# A minibinder against a DUF4189 domain

A tryptophan sits in a loop of this target, a DUF4189 domain-containing protein from Microcoleaceae, next to an exposed strand edge and the start of a helix. A 64-residue minibinder is set against this surface. Every structure and outcome here comes from computational prediction, with no experimental check.

Target: MKTISFFSLVIGTSTTVFLATPAFADWAAIAYSRTSGRHGAVAERSTSQEAAKSAINTCGKADCEVIAIDNTACIAVAADRNGTVGAASHPKWASDAAKMAVSNCNRTAKGYCQVISSICSNGGSSR

Starting binder: MSKYKITITPKGGKTRITIKTPEKDIDALLQVAVYIKRLLSKKLKRAAFVRLVSDYEAEVIIDN

Co-folded model of the target and the binder:
């Protein structure tokens, strides 16, 4: 669907108007439960709240937290068996986000982390 | 207009930027957090990501 007009920055008389861009339908979020290891991952949401809520609902545990959320980017989460978790964002590639998430997780977990999920906010791009 | 409280905590190999708001508006909170992440990631040439702590708090985590 290509109904977007690129509204350039609308600069009024007030200097407080600077980033009034329309939201993309391009939010992604990953929620994770440290106690159960469950996760929820969603993409292609029009708002960050919908992405966060959907990820938490999919995760399905009381301790689920959104540990990665972004728009127009790829995100990833890695974890070990002991509740250590790492996350990352990459502007273009889910595979790079995943590698970074594992690296971040391993700094605390001493090398036992594996990728739990990686997704891009546009949902349809190949890795 | 609500004020965001921004706290910067250096910790080990990371910098944690905490963004707190008194209002429950998750979309506004996360737009600010992602904006800060993009700005600082580009300016510092460092990887960064955002997490949501609560309806009133987000964090930007930046690799040192």
């Amino acid at each position: 669907m290509k109904t977007i007009s690129f509204f350039s920055l609308v600069i009024g008389t007030s200097t407080t108007v600077f980033l009034a861009t329309p939201a993309f339908a391009d939010w992604a979020a990953i929620a994770y439960s440290r106690t159960s290891g469950r996760h929820g991952a969603v993409a292609e949401r029009s708002t960050s709240q919908e992405a966060a809520k959907s990820a938490i609902n999919t995760c399905g545990k009381a301790d689920c937290e959104v540990i990665a959320i972004d728009n127009t980017a790829c995100i990833a989460v890695a974890a070990d068996r002991n509740g250590t978790v790492g996350a990352a964002s990459h502007p273009k590639w889910a595979s790079d986000a995943a590698k970074m998430a594992v690296s971040n997780c391993n700094r605390t977990a001493k090398g036992y982390c594996q990728v739990i999920s990686s997704i891009c906010s546009n949902g349809g791009s190949s890795r | 207009m609500s004020k965001y409280k921004i706290t910067i905590t250096p910790k080990g190999g990371k910098t944690r930027i905490t963004i707190k708001t008194p209002e429950k508006d998750i979309d506004a909170l996360l737009q600010v957090a992602v904006y800060i992440k993009r700005l600082l990631s580009k300016k510092l040439k460092r990887a960064a990501f955002v997490r949501l702590v609560s309806d009133y708090e987000a964090e930007v985590i930046i690799d040192n």

The binder's helix lies across target Trp27, Ser48, Gln49 and Ile69, while its third strand pairs with the target's edge at Val66 and Ile69. Each trial mutates the working design, the best so far, and is compared with it. Mutations always refer to the binder.

## The start of the binder's helix

Trial 1 is D27G. Binder Asp27 hydrogen-bonds to the side chain of target Ser48 and the backbone of Ser48 and Gln49, and rests against Gln49. Predicted affinity is far lower. Glycine keeps only a backbone bond to Ser48, and farther off, binder Val50 loses its strand pairing with target Ile69. A carboxylate suits the free amides at the start of a helix, so the aspartate probably anchors the pose by capping the target's helix.

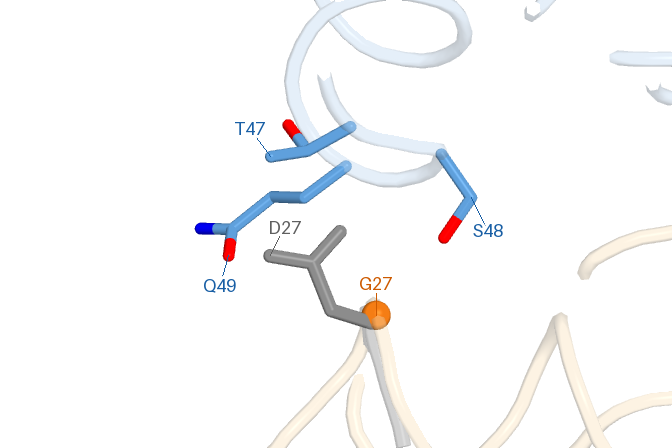
D27G beside target Thr47, Ser48 and Gln49, with the old side chain gray, the new residue orange and the target's residues blue. Here and below, any dashes link polar atoms that lie close in one sampled model; a bond that most other predictions lack is treated as absent in the text.

Trial 2, I26Q, replaces an isoleucine lying against target Gln49. The variant underperforms badly in silico. Glutamine still touches Gln49, but the pose shifts, perhaps because a flexible polar side chain makes a poorer brace than a branched nonpolar one.

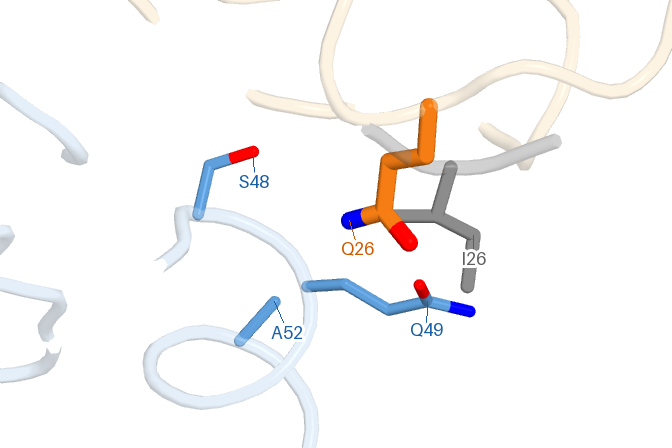
I26Q with target Ser48, Gln49 and Ala52.

Trial 3 combines D27A, at the capping aspartate, with Y35I, at a helix residue lacking any steady target contact. The pair is much less likely to bind, by the model, and has no reliable placement. Losing the cap again is a plausible cause, though Y35I may contribute.

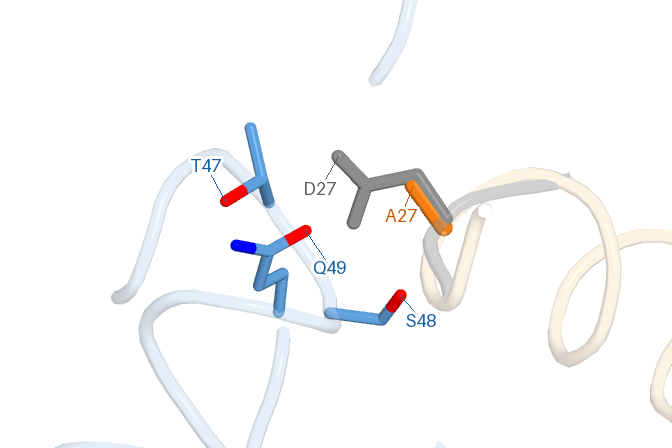
D27A, overlaid on the earlier pose, with target Thr47, Ser48 and Gln49.

## The strand edge and the helix beside it

In trial 4, R51K changes a strand arginine that forms a salt bridge with target Glu65 and leans on Ile67. Predicted affinity is essentially unchanged. Lysine keeps the Ile67 contact without the bridge, suggesting that this ion pair adds little. Arginine stays for now.

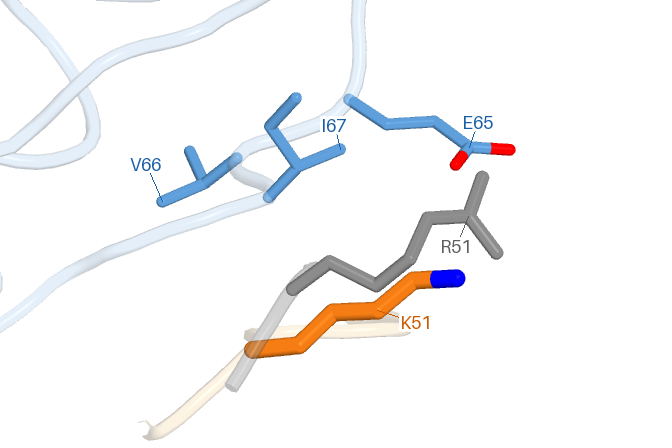
R51K with target Glu65, Val66 and Ile67.

Trial 5 makes L30M, where the helix leucine nestles against target Ser48 and Ile69. This is predicted to diminish binding. Methionine keeps both neighbors and also reaches target Trp27, so the contacts alone do not explain the loss. Its greater flexibility may be the cost.

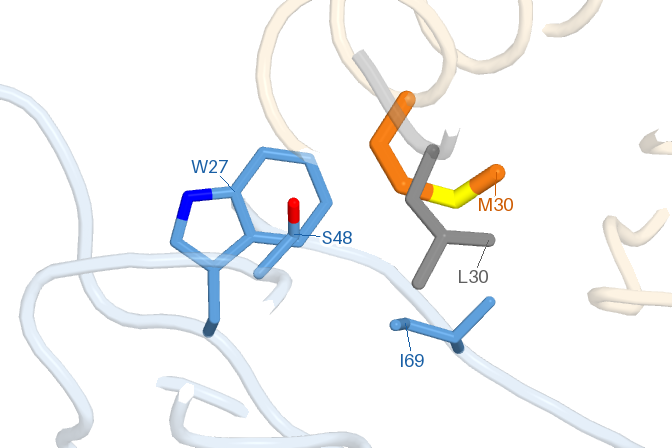
L30M with target Trp27, Ser48 and Ile69.

Trial 6 tries L30Y at that same leucine. Predicted affinity falls steeply, and no dependable pose emerges. Taken with methionine, this suggests a space that suits leucine's compact shape better than a longer chain or a ring.

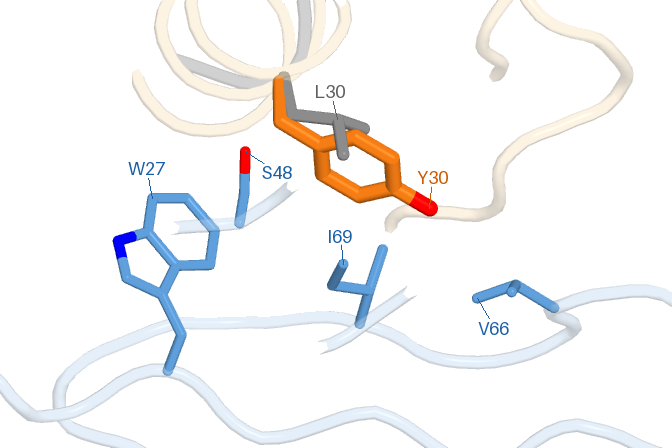
L30Y, overlaid on the earlier pose, with target Trp27, Ser48, Val66 and Ile69.

Trial 7 pairs A48L with F49V in the binder's strand. Ala48 only grazes target Ser89, while Phe49 covers Ala87, Ala88 and Ser89. The variant performs about the same in silico and is not kept. In a shifted pose, Leu48 makes a backbone bond to Ser89, and Val49 touches target Ala68, Ala87 and Ala88. Binder Asp63 also replaces Lys14 as the partner of target Asn104. This shallow patch seems to accept more than one nonpolar arrangement.

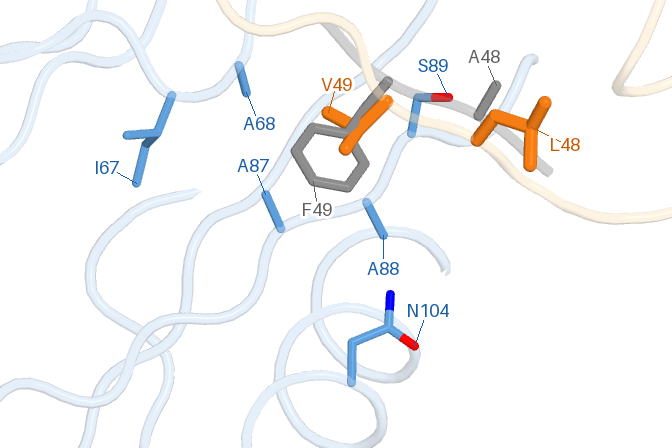
F49V and A48L with target Ile67, Ala68, Ala87, Ala88, Ser89 and Asn104.

Trial 8 is L52F. Binder Leu52 both pairs its backbone with target Val66 and presses its side chain against it. By the model, the variant is far less likely to bind, and its position is uncertain. The rigid ring may be too bulky to let the strands meet.

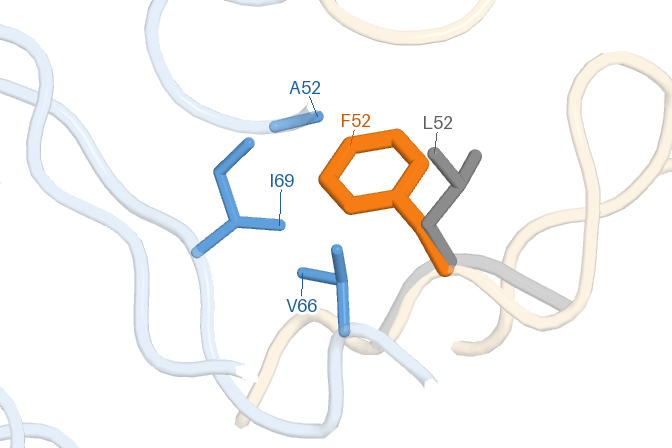
L52F, overlaid on the earlier pose, with target Ala52, Val66 and Ile69.

Trial 9 joins L52Y, at the same Val66 contact, to Y35K, at the tyrosine with no regular partner. Together they are predicted to diminish binding sharply, again without a trustworthy pose. That fits an intolerance of rings at position 52, although the two mutations are not separated.

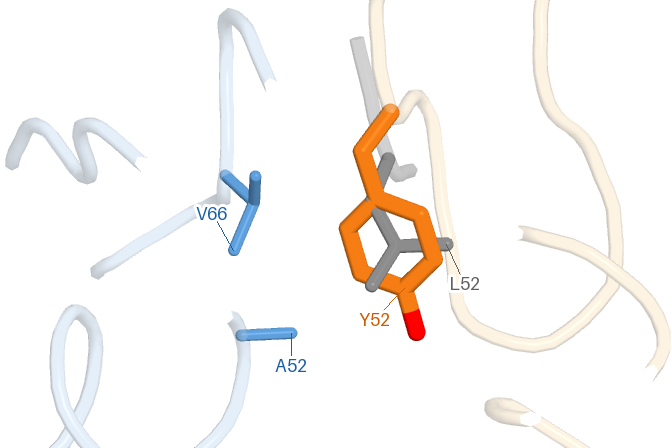
L52Y with target Ala52 and Val66.

## The loops around the site

Trial 10 makes K37Y and R38Y in the binder's helix. Lys37 forms a salt bridge with target Asp70, and Arg38 hydrogen-bonds to Asn71 and Thr72. The double mutant underperforms in silico. It docks differently, with Tyr37 bonding to the backbone of target Ile67 and touching Ile69, and Tyr38 meeting Trp27 and bonding to Asp70. These contacts apparently do not make up for the original polar network.

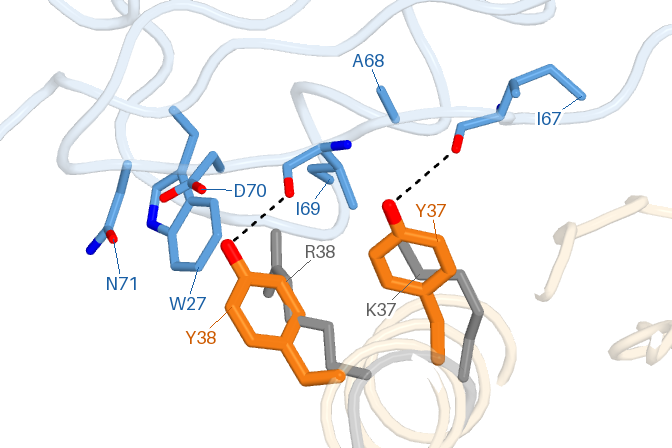
R38Y and K37Y, with the old binder overlaid on the new pose, beside target Trp27, Ile67, Ala68, Ile69, Asp70 and Asn71.

Trial 11, G13Y, changes a binder loop glycine that just brushes target Arg107. Predicted affinity is higher, and this becomes the working design. Tyrosine packs against Arg107, as aromatic rings often do with arginine. Binder Lys14 loses its bond to target Asn104 but also moves away from Arg107, so both added packing and reduced charge repulsion may help.

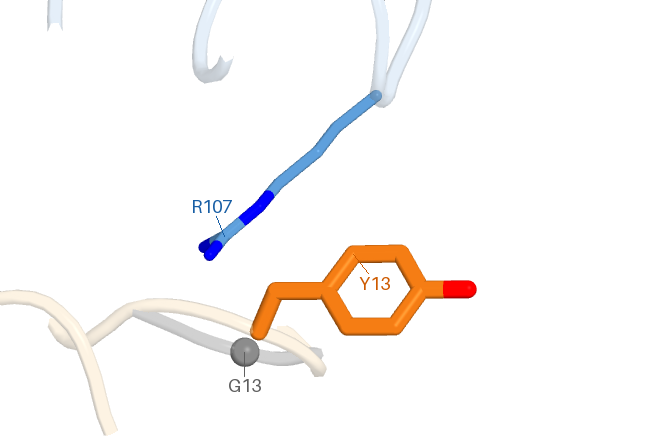
G13Y with target Arg107.

Trial 12 combines R38N and R51K. In the working design, binder Arg38 bridges to target Asp70 and bonds to Asn71, while Arg51 contacts Glu65 and Ile67. The pair is predicted to boost binding, and both mutations are carried forward. Asn38 bonds to target Thr72, as binder Lys37 now does, and binder Ala48 gains a backbone bond to Ser89. Lys51 keeps both partners, though it lies near the like charge of target Arg34. Since R51K was neutral earlier, a shorter residue settling against the loop at position 38 is a plausible explanation, but R38N is never tested alone.

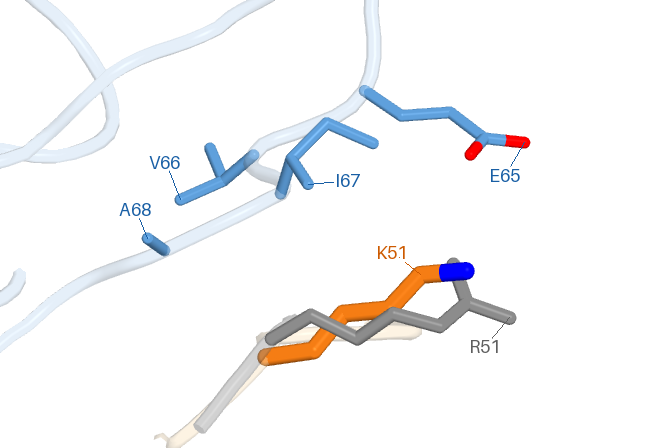
R51K with target Glu65, Val66, Ile67 and Ala68.

## Across the helix and strand

Trial 13 repeats I26Q in the new working design, where the isoleucine still rests on target Gln49. The variant is less likely to bind, by the model, though the drop is smaller than before. Glutamine keeps that contact and adds a hydrogen bond to target Ser48. Presumably a bond that competes with water cannot repay the loss of nonpolar packing.

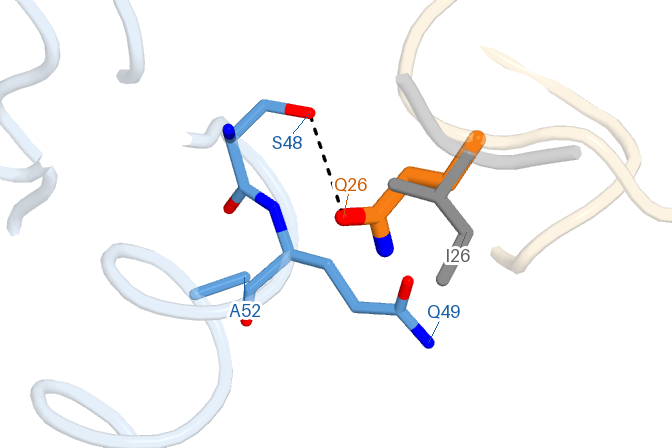
I26Q with target Ser48, Gln49 and Ala52.

Trial 14 brings together F49M, at the ring covering target Ala87 and Ala88, and L52A, at the leucine on Val66. Predicted affinity is much lower, with no convincing docking. Either mutation could be responsible, but alanine would leave Val66 poorly covered, consistent with position 52 needing a side chain of intermediate size.

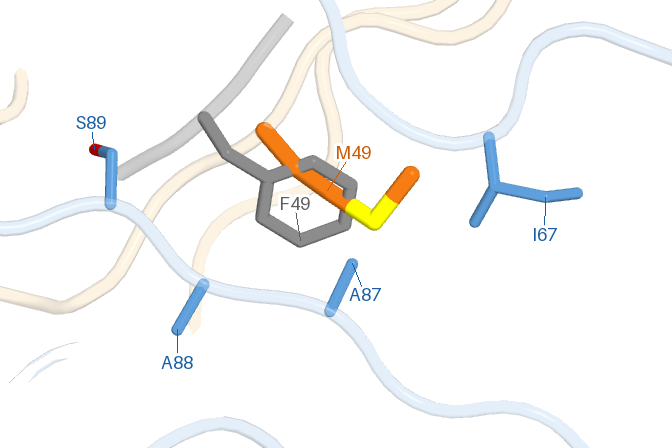
F49M with target Ile67, Ala87, Ala88 and Ser89.

Trial 15 makes Q31P and V50N. Binder Gln31 scarcely reaches target Trp27, and Val50 pairs its backbone with Ile69. This variant underperforms severely in silico and finds no settled pose. Proline disrupts helices and asparagine favors strands less than valine does, so either may disturb the binder's own structure.

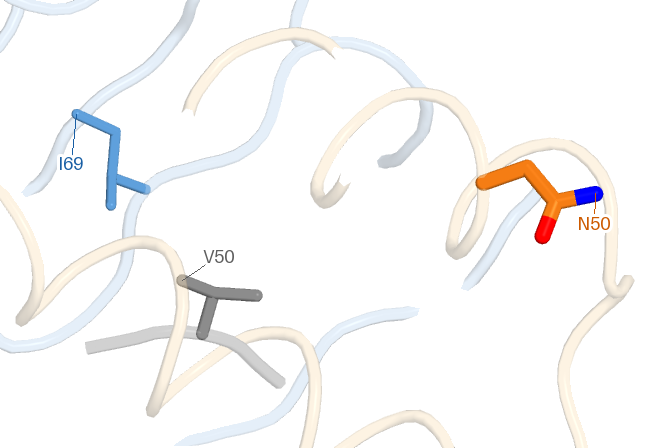
V50N, overlaid on the earlier pose, with target Ile69.

Trial 16, K37P, replaces the lysine that bridges to target Asp70 and bonds to Thr72. It is predicted to diminish binding greatly, and the complex is no longer well defined. Proline removes the charge and probably distorts the helix as well, so the loss cannot be assigned to the salt bridge alone.

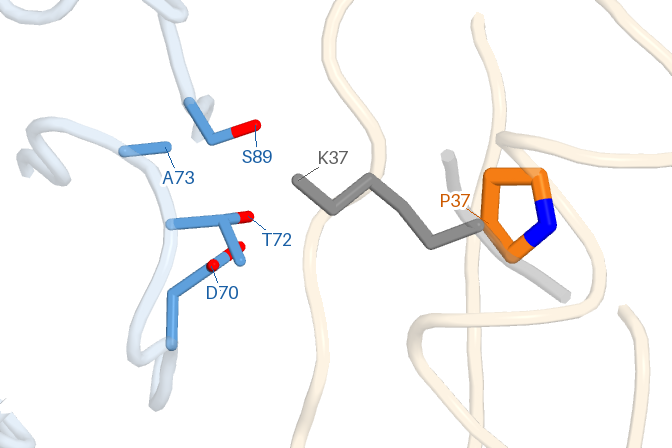
K37P, overlaid on the earlier pose, with target Asp70, Thr72, Ala73 and Ser89.

## What the target wants

The best design overall is that of trial 12, carrying G13Y, R38N and R51K. It far outperforms the starting binder in silico, and its interface is confidently predicted.

Final binder: MSKYKITITPKGYKTRITIKTPEKDIDALLQVAVYIKNLLSKKLKRAAFVKLVSDYEAEVIIDN

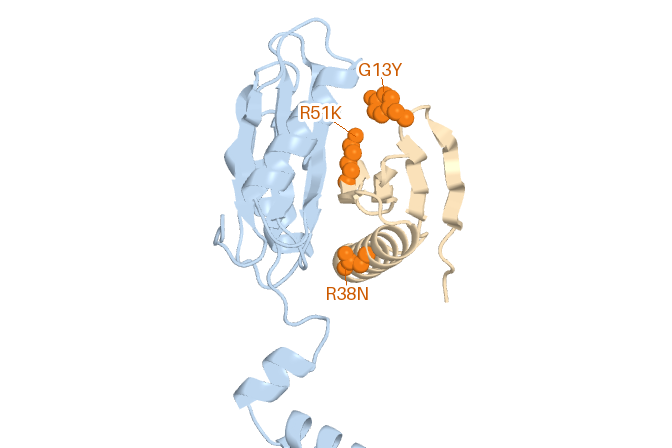
The final complex, with the target pale blue, the binder pale orange and the mutated side chains as orange spheres.

The predictions favor a binder helix with aspartate at 27 to cap target Ser48 and Gln49, isoleucine at 26 against Gln49, and leucine at 30 among target Trp27, Ser48 and Ile69. Binder Val34 also rests on the tryptophan, though it is never varied. The best design meets the target's Asp70 and Thr72 with lysine at 37 and asparagine at 38, and an aromatic ring at binder position 13 is favored against Arg107.

Along the strand, the predictions favor keeping the backbone pairing of binder Val50 with target Ile69 and of Leu52 with Val66. Position 49 suits a nonpolar side chain over target Ala87 and Ala88, and position 51 accepts lysine or arginine. They argue against removing the aspartate cap, placing glutamine at 26, lengthening the side chain at 30, putting rings at 30 or 52, and introducing proline into the helix.